Biochemist: The target is LolA, the outer membrane lipoprotein carrier protein from Halomonas, and the binder is a nanobody.

Target sequence: MRYSLLALLLTVSLAATASDTETAPNVGTGSGANASLDLAELSQRLSEKAPECVEFQQQRWLADLGTQVDSQGYFQRQPQGFIWQTLAPVNDRVVLTPDNPDLPPGLKTMLPVLSGLLQGNWASLEQHFSIDLQGSIKQWNTTLTPSDDVVSERLEQIQLNGADRIDQLHLDFRNGDRLMLELSAVSCSDVIGQGSGEQPANDASDTPQEAQGRYQ

Starting nanobody: QVQLVESGGGSVQAGGSLRLSCAASGNISSVFLYGWFRQGPGKEREGVASIGVGDDKTYYTDSVKGRFTISQDNAKNTIYLQMNSLKPEDTAMYFCAGLTASKPGDPFGGYEYYWGRGTQVTVSS

How does it sit?

Structural biologist: Every structure and binding effect here is a computer prediction, not a measurement. Numbering runs sequentially along each chain, without an antibody scheme. The nanobody's CDR3 places P107 and F108 among hydrophobic target residues, including W84, M110, L114 and F173. Its F37, Y59, L99 and Y113 gather around the target's D64–T67 stretch, while F32 rests against target V69. This design is our initial reference, the one a substitution must beat.

Biochemist: What does F108->L in CDR3 do?

Structural biologist: Predicted affinity is about the same. Leucine keeps target M110, L114 and L171 and the backbone hydrogen bond to R154, but gives up L155 and F173. A smaller hydrophobic side chain apparently suffices here. The reference stays.

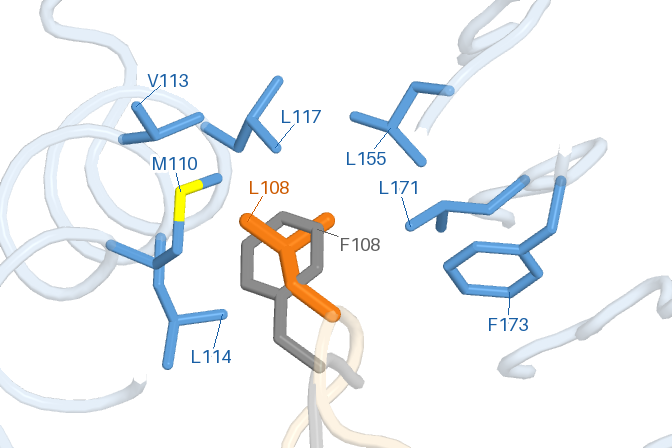
F108->L beside target M110, L114, L171 and F173, with the old side chain gray, the new one orange and target residues blue. In every panel, a dashed line is a polar contact in that particular model; the text follows the consensus of the predictions, so the two can differ.

Biochemist: And A101->L with Y111->L, both in CDR3?

Structural biologist: The prediction is essentially level, so neither is kept. A101 only grazes target D92, and leucine finds no lasting partner. L111 meets target R60 and L62 as tyrosine does, suggesting that a nonpolar surface can serve there. The pose moves, with the binder's F108 gaining contacts and P107 losing one.

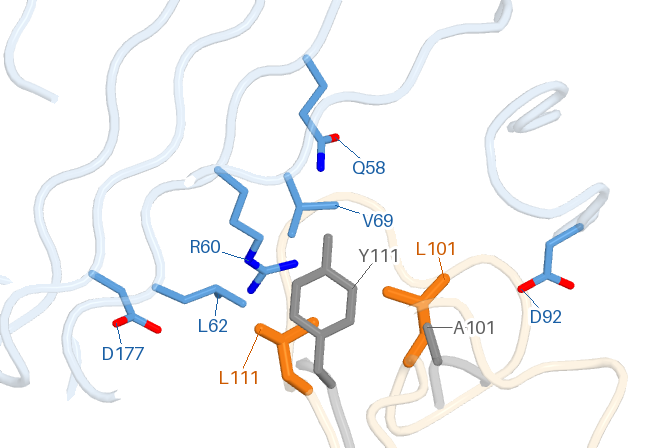
Y111->L and A101->L near target R60, L62 and D92.

Biochemist: What about S50->G in CDR2?

Structural biologist: It is computed to be neutral. Serine brushes target L65 and T67, whereas glycine has no stable contact. The binder resettles, its P107 reaching target L96 and its L99 leaving L65, perhaps an even trade. Serine stays.

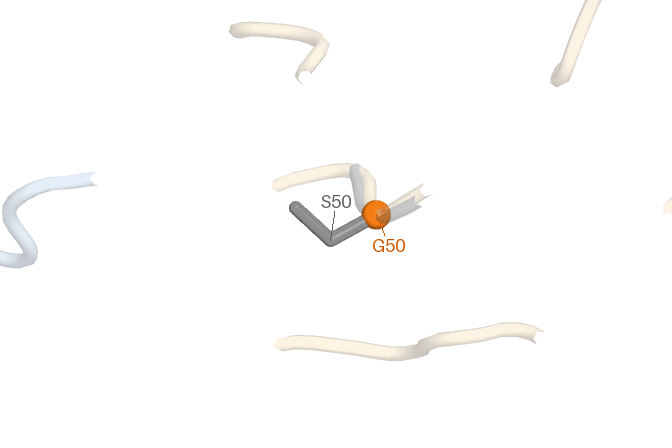
S50->G, with the old binder overlaid on the new pose and no target residue near enough to draw.

Biochemist: Suppose we combine Y59->T in CDR2 with D106->S in CDR3.

Structural biologist: That is a predicted gain, and it becomes the reference. Tyrosine spans target L65, G66 and T67, while the shorter threonine retains only T67. Position 106 switches from target L107 to L96. Removing a charge among leucines might help, but the contacts offer no clear explanation, and neither substitution can be credited alone.

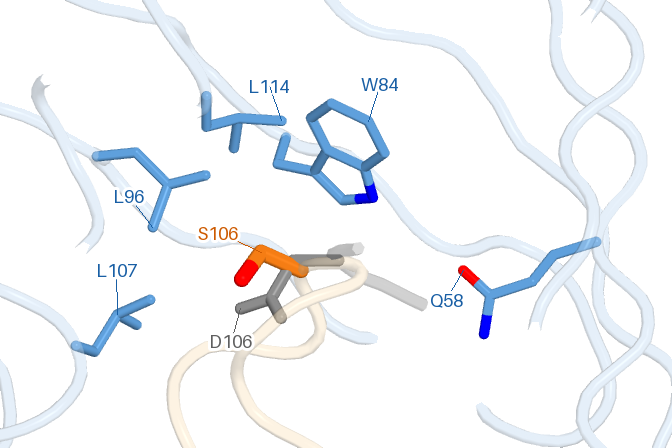
D106->S among target W84, L96, L107 and L114.

Biochemist: How does F32->Y in CDR1 fare?

Structural biologist: Predicted affinity is higher, so tyrosine is carried forward. In the reference the ring lies against target V69, P89 and V90, and tyrosine preserves that fit. The pose adjusts: binder L99 moves from target L65 to L62, and binder Y113 picks up L65. The added hydroxyl has no evident hydrogen-bond partner, so the benefit may be indirect.

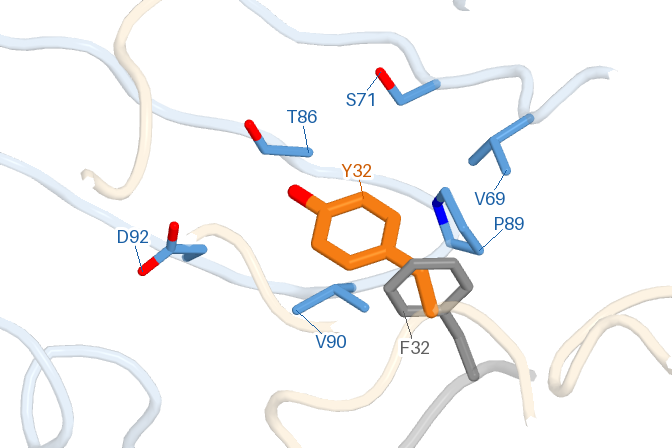
F32->Y beside target V69, P89 and V90.

Biochemist: Take P104->Y, S106->D and G109->F together, all in CDR3.

Structural biologist: This design comes out ahead in the prediction and becomes the reference. Position 104 trades target V94 for the target's D102 and P104. The restored aspartate touches target L96 and L107, where serine only skims L107. Glycine 109 has no steady partner, but phenylalanine reaches target M110, R154, L155 and F173.

As the pose shifts, binder F108 leaves target M110, gains L179 and L181, and forms a backbone hydrogen bond to R60. Neighboring rings plausibly fill this hydrophobic region better, though the gain belongs to the whole set.

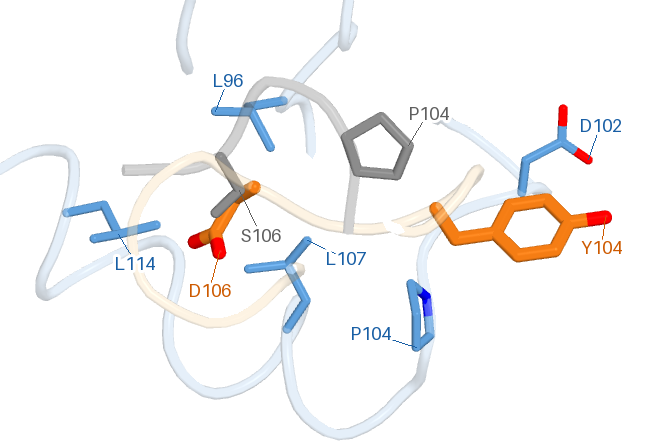
P104->Y and S106->D near target L96, D102, P104 and L107, with the old binder overlaid on the new pose.

Biochemist: Back in CDR1, what happens with Y32->R?

Structural biologist: It gives a large predicted loss, and tyrosine stays. Arginine still reaches target P89 and V90 but misses V69. The binder shifts, losing its Y111 hydrogen bond to target Q58 and its Y113 packing against D64. A flexible, charged chain seems a poor replacement for a ring on this nonpolar patch.

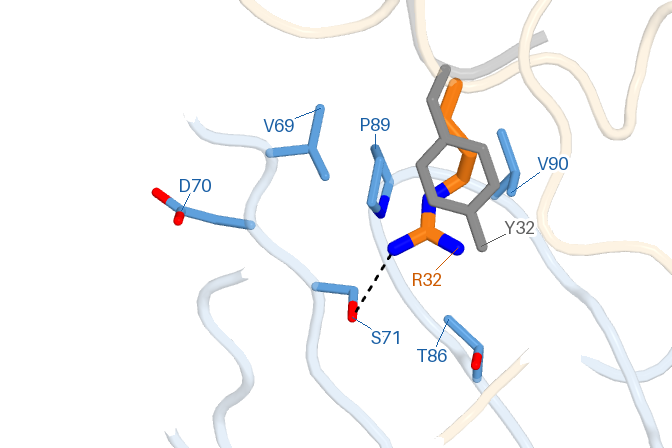
Y32->R beside target V69, P89 and V90.

Biochemist: And G35->W, also in CDR1?

Structural biologist: That comes out far behind in the prediction and is dropped. Glycine makes no steady target contact, and with tryptophan the complex has no reliable pose to interpret. There may simply be too little room.

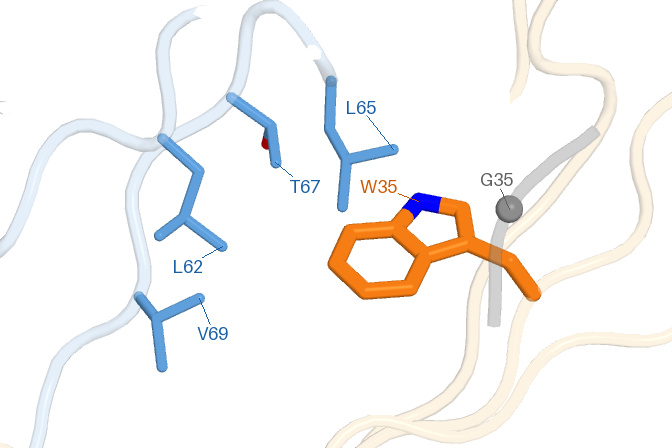
G35->W near target L62, L65, T67 and V69.

Biochemist: What about G35->E?

Structural biologist: It is expected to hurt badly, so glycine remains. Glutamate only brushes target L65 and T67, and the binder moves. Its K57 gains a salt bridge to target D70, but its F37, S50 and T59 lose D64, L65 and T67 respectively. A side chain here may crowd the target loop away from those partners.

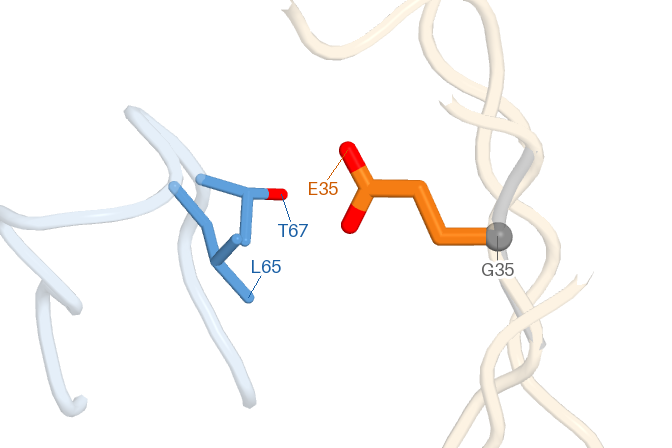
G35->E near target L65 and T67, with the old binder overlaid on the new pose.

Biochemist: Consider V31->I in CDR1, V53->T in CDR2 and P107->L in CDR3.

Structural biologist: There is no clear predicted change, and the reference holds. Either residue at 31 just grazes target V90, and neither at 53 engages the target. Leucine 107 gives up proline's contact with target W84 for glancing ones with R60 and L179. Nearby CDR3 contacts also go, without an evident cost.

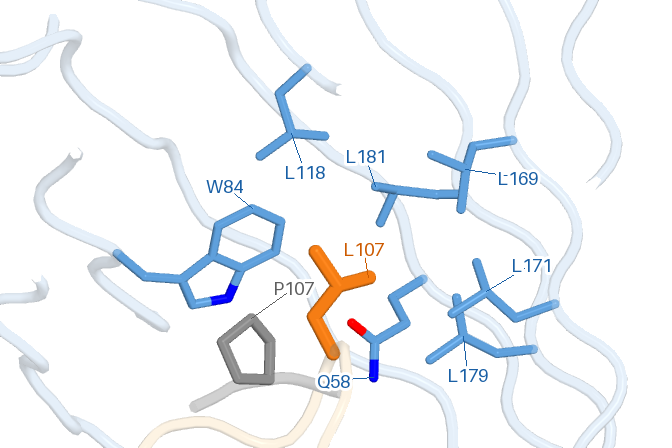
P107->L among target W84, L171, L179 and L181.

Biochemist: And just V53->T with P107->L?

Structural biologist: Predicted affinity is roughly unchanged, so neither is adopted. Position 53 stays out of contact. Here the binder's leucine keeps target W84 and adds L179 and L181, which binder F108 gives up. The neighbors seem to be swapping the same hydrophobic surface.

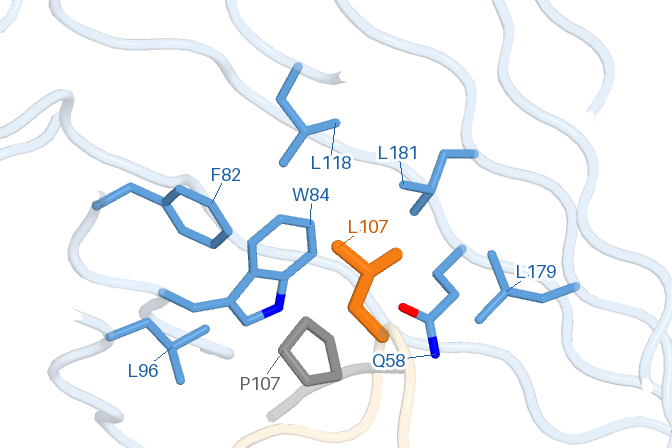
P107->L beside target W84, L179 and L181.

Biochemist: What does Y113->T in CDR3 do?

Structural biologist: It is computed to be strongly unfavorable, and tyrosine is retained. Tyrosine hydrogen-bonds to target D64 and lies against D64 and L65, while threonine holds neither. Both have a hydroxyl, but threonine probably lacks the reach and the broad face. Binder F108 also loses its backbone bond to target R60.

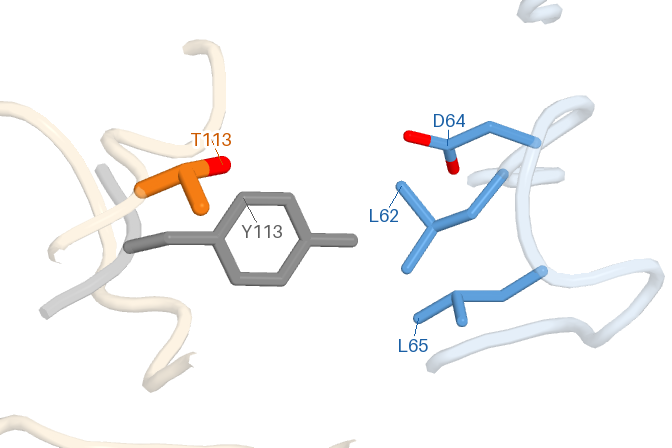
Y113->T near target L62, D64 and L65.

Biochemist: How about Y32->E in CDR1, T59->K in CDR2 and P107->V in CDR3?

Structural biologist: Predicted affinity is much lower, leaving the reference in place. Glutamate keeps target P89 and V90 but loses V69, as arginine does. Lysine retains target T67 and valine retains W84, though in the shifted pose binder F108 loses R60, L179 and L181. The missing ring at 32 is a reasonable suspect, but this design does not isolate it.

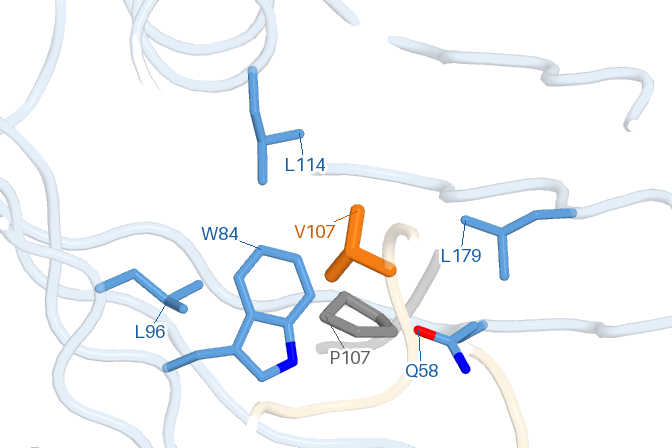
P107->V among target W84, L96, L114 and L179.

Biochemist: And V31->E in CDR1, with Y104->H and Y113->H in CDR3?

Structural biologist: Together they give a predicted loss and are set aside. Position 31 still only skims target V90. Histidine 104 loses target D102 and scarcely meets the target's P104. Histidine 113 preserves the hydrogen bond to target D64 but not the packing against D64 and L65. The smaller, more polar rings may cover too little surface, though their shares cannot be separated.

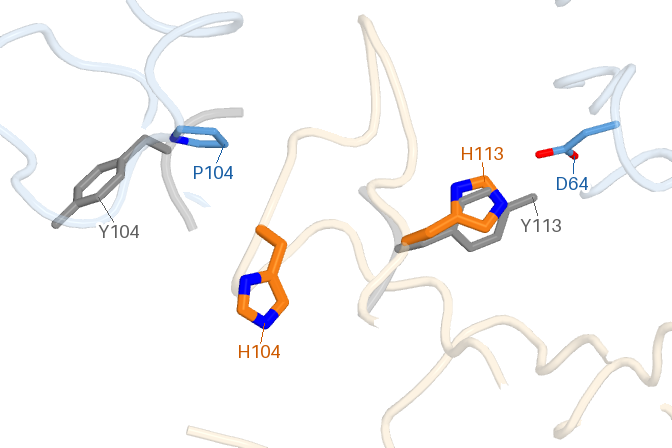
Y104->H and Y113->H near target P104 and D64, with the old binder overlaid on the new pose.

Biochemist: What follows from Y32->T in CDR1 with Y113->G in CDR3?

Structural biologist: The pair is expected to hurt severely and is not kept. Threonine holds target P89 and V90 without V69, and glycine lets go of D64 and L65. The pose changes, and the binder's hydrogen bonds to target Q58 and R60 disappear. Both tyrosines may help brace the interface.

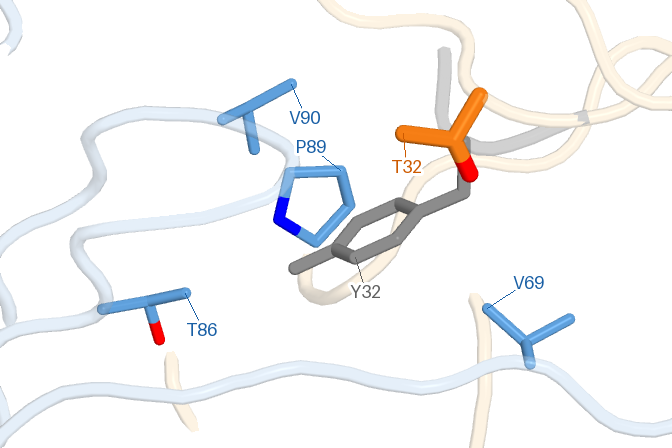
Y32->T beside target V69, P89 and V90.

Biochemist: What about pairing V31->I with P107->L?

Structural biologist: That comes out about even in the prediction, so the reference stands. Position 31 remains marginal. In a shifted pose, the binder's leucine leaves target W84, touches V69 and makes a backbone hydrogen bond to R60, which binder F108 loses. Binder D106 gains hydrogen bonds to target Q58 and W84. The loop seems to have several comparable arrangements.

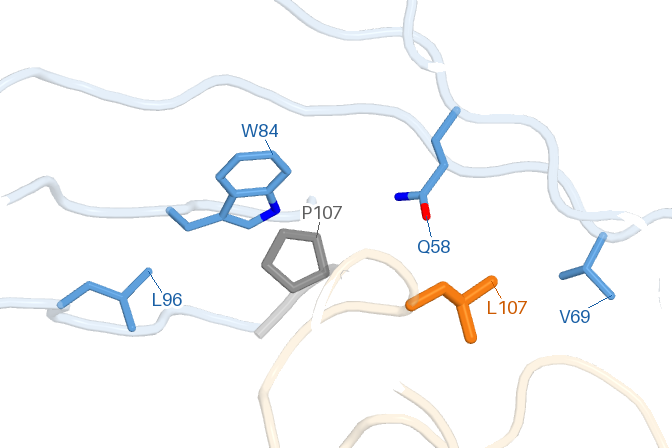
P107->L near target Q58, V69 and W84.

Biochemist: And V31->W with G35->V, both in CDR1?

Structural biologist: The predicted loss is large, and neither is retained. Tryptophan, like valine 31, merely brushes target V90. Valine 35 gains target L65, but binder S50 loses that residue and binder F37 loses D64. This resembles the disruption with glutamate and suggests crowding at 35, although tryptophan could contribute.

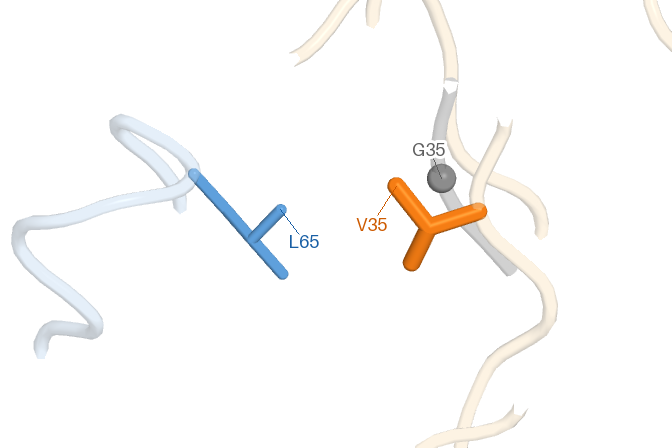
G35->V beside target L65.

Biochemist: Which design is best overall?

Structural biologist: The one carrying F32->Y, Y59->T, P104->Y and G109->F, with D106 restored. Its predicted affinity is far higher than the starting design's, and its interface is modelled with confidence.

Final sequence: QVQLVESGGGSVQAGGSLRLSCAASGNISSVYLYGWFRQGPGKEREGVASIGVGDDKTTYTDSVKGRFTISQDNAKNTIYLQMNSLKPEDTAMYFCAGLTASKYGDPFFGYEYYWGRGTQVTVSS

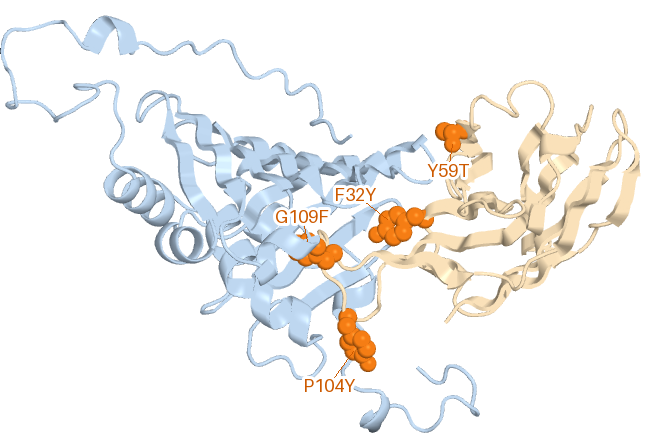
The final complex, with the target pale blue, the binder pale orange and side chains that differ from the start as orange spheres.

Biochemist: So what does this target want from a binder?

Structural biologist: The predictions favor a hydrophobic CDR3 tip with aromatic supports. Binder F108 meets target L114, L171, L179 and L181, while F109 covers M110, R154, L155 and F173. Position 107, by target W84, tolerates proline or leucine. Binder Y104 against target D102 and P104, and T59 against T67, belong to the favored combination, though neither is assessed alone.

The best-supported preferences are tyrosine at 32, spanning target V69, P89 and V90, tyrosine at 113, combining a hydrogen bond to D64 with packing against L65, and glycine at 35, apparently leaving room for that target loop. The predictions argue against charged or small residues at 32, short ones at 113 and added bulk at 35. Conservative changes at 31 and 53, or hydrophobic contacts merely taken from a neighbor, bring no predicted gain.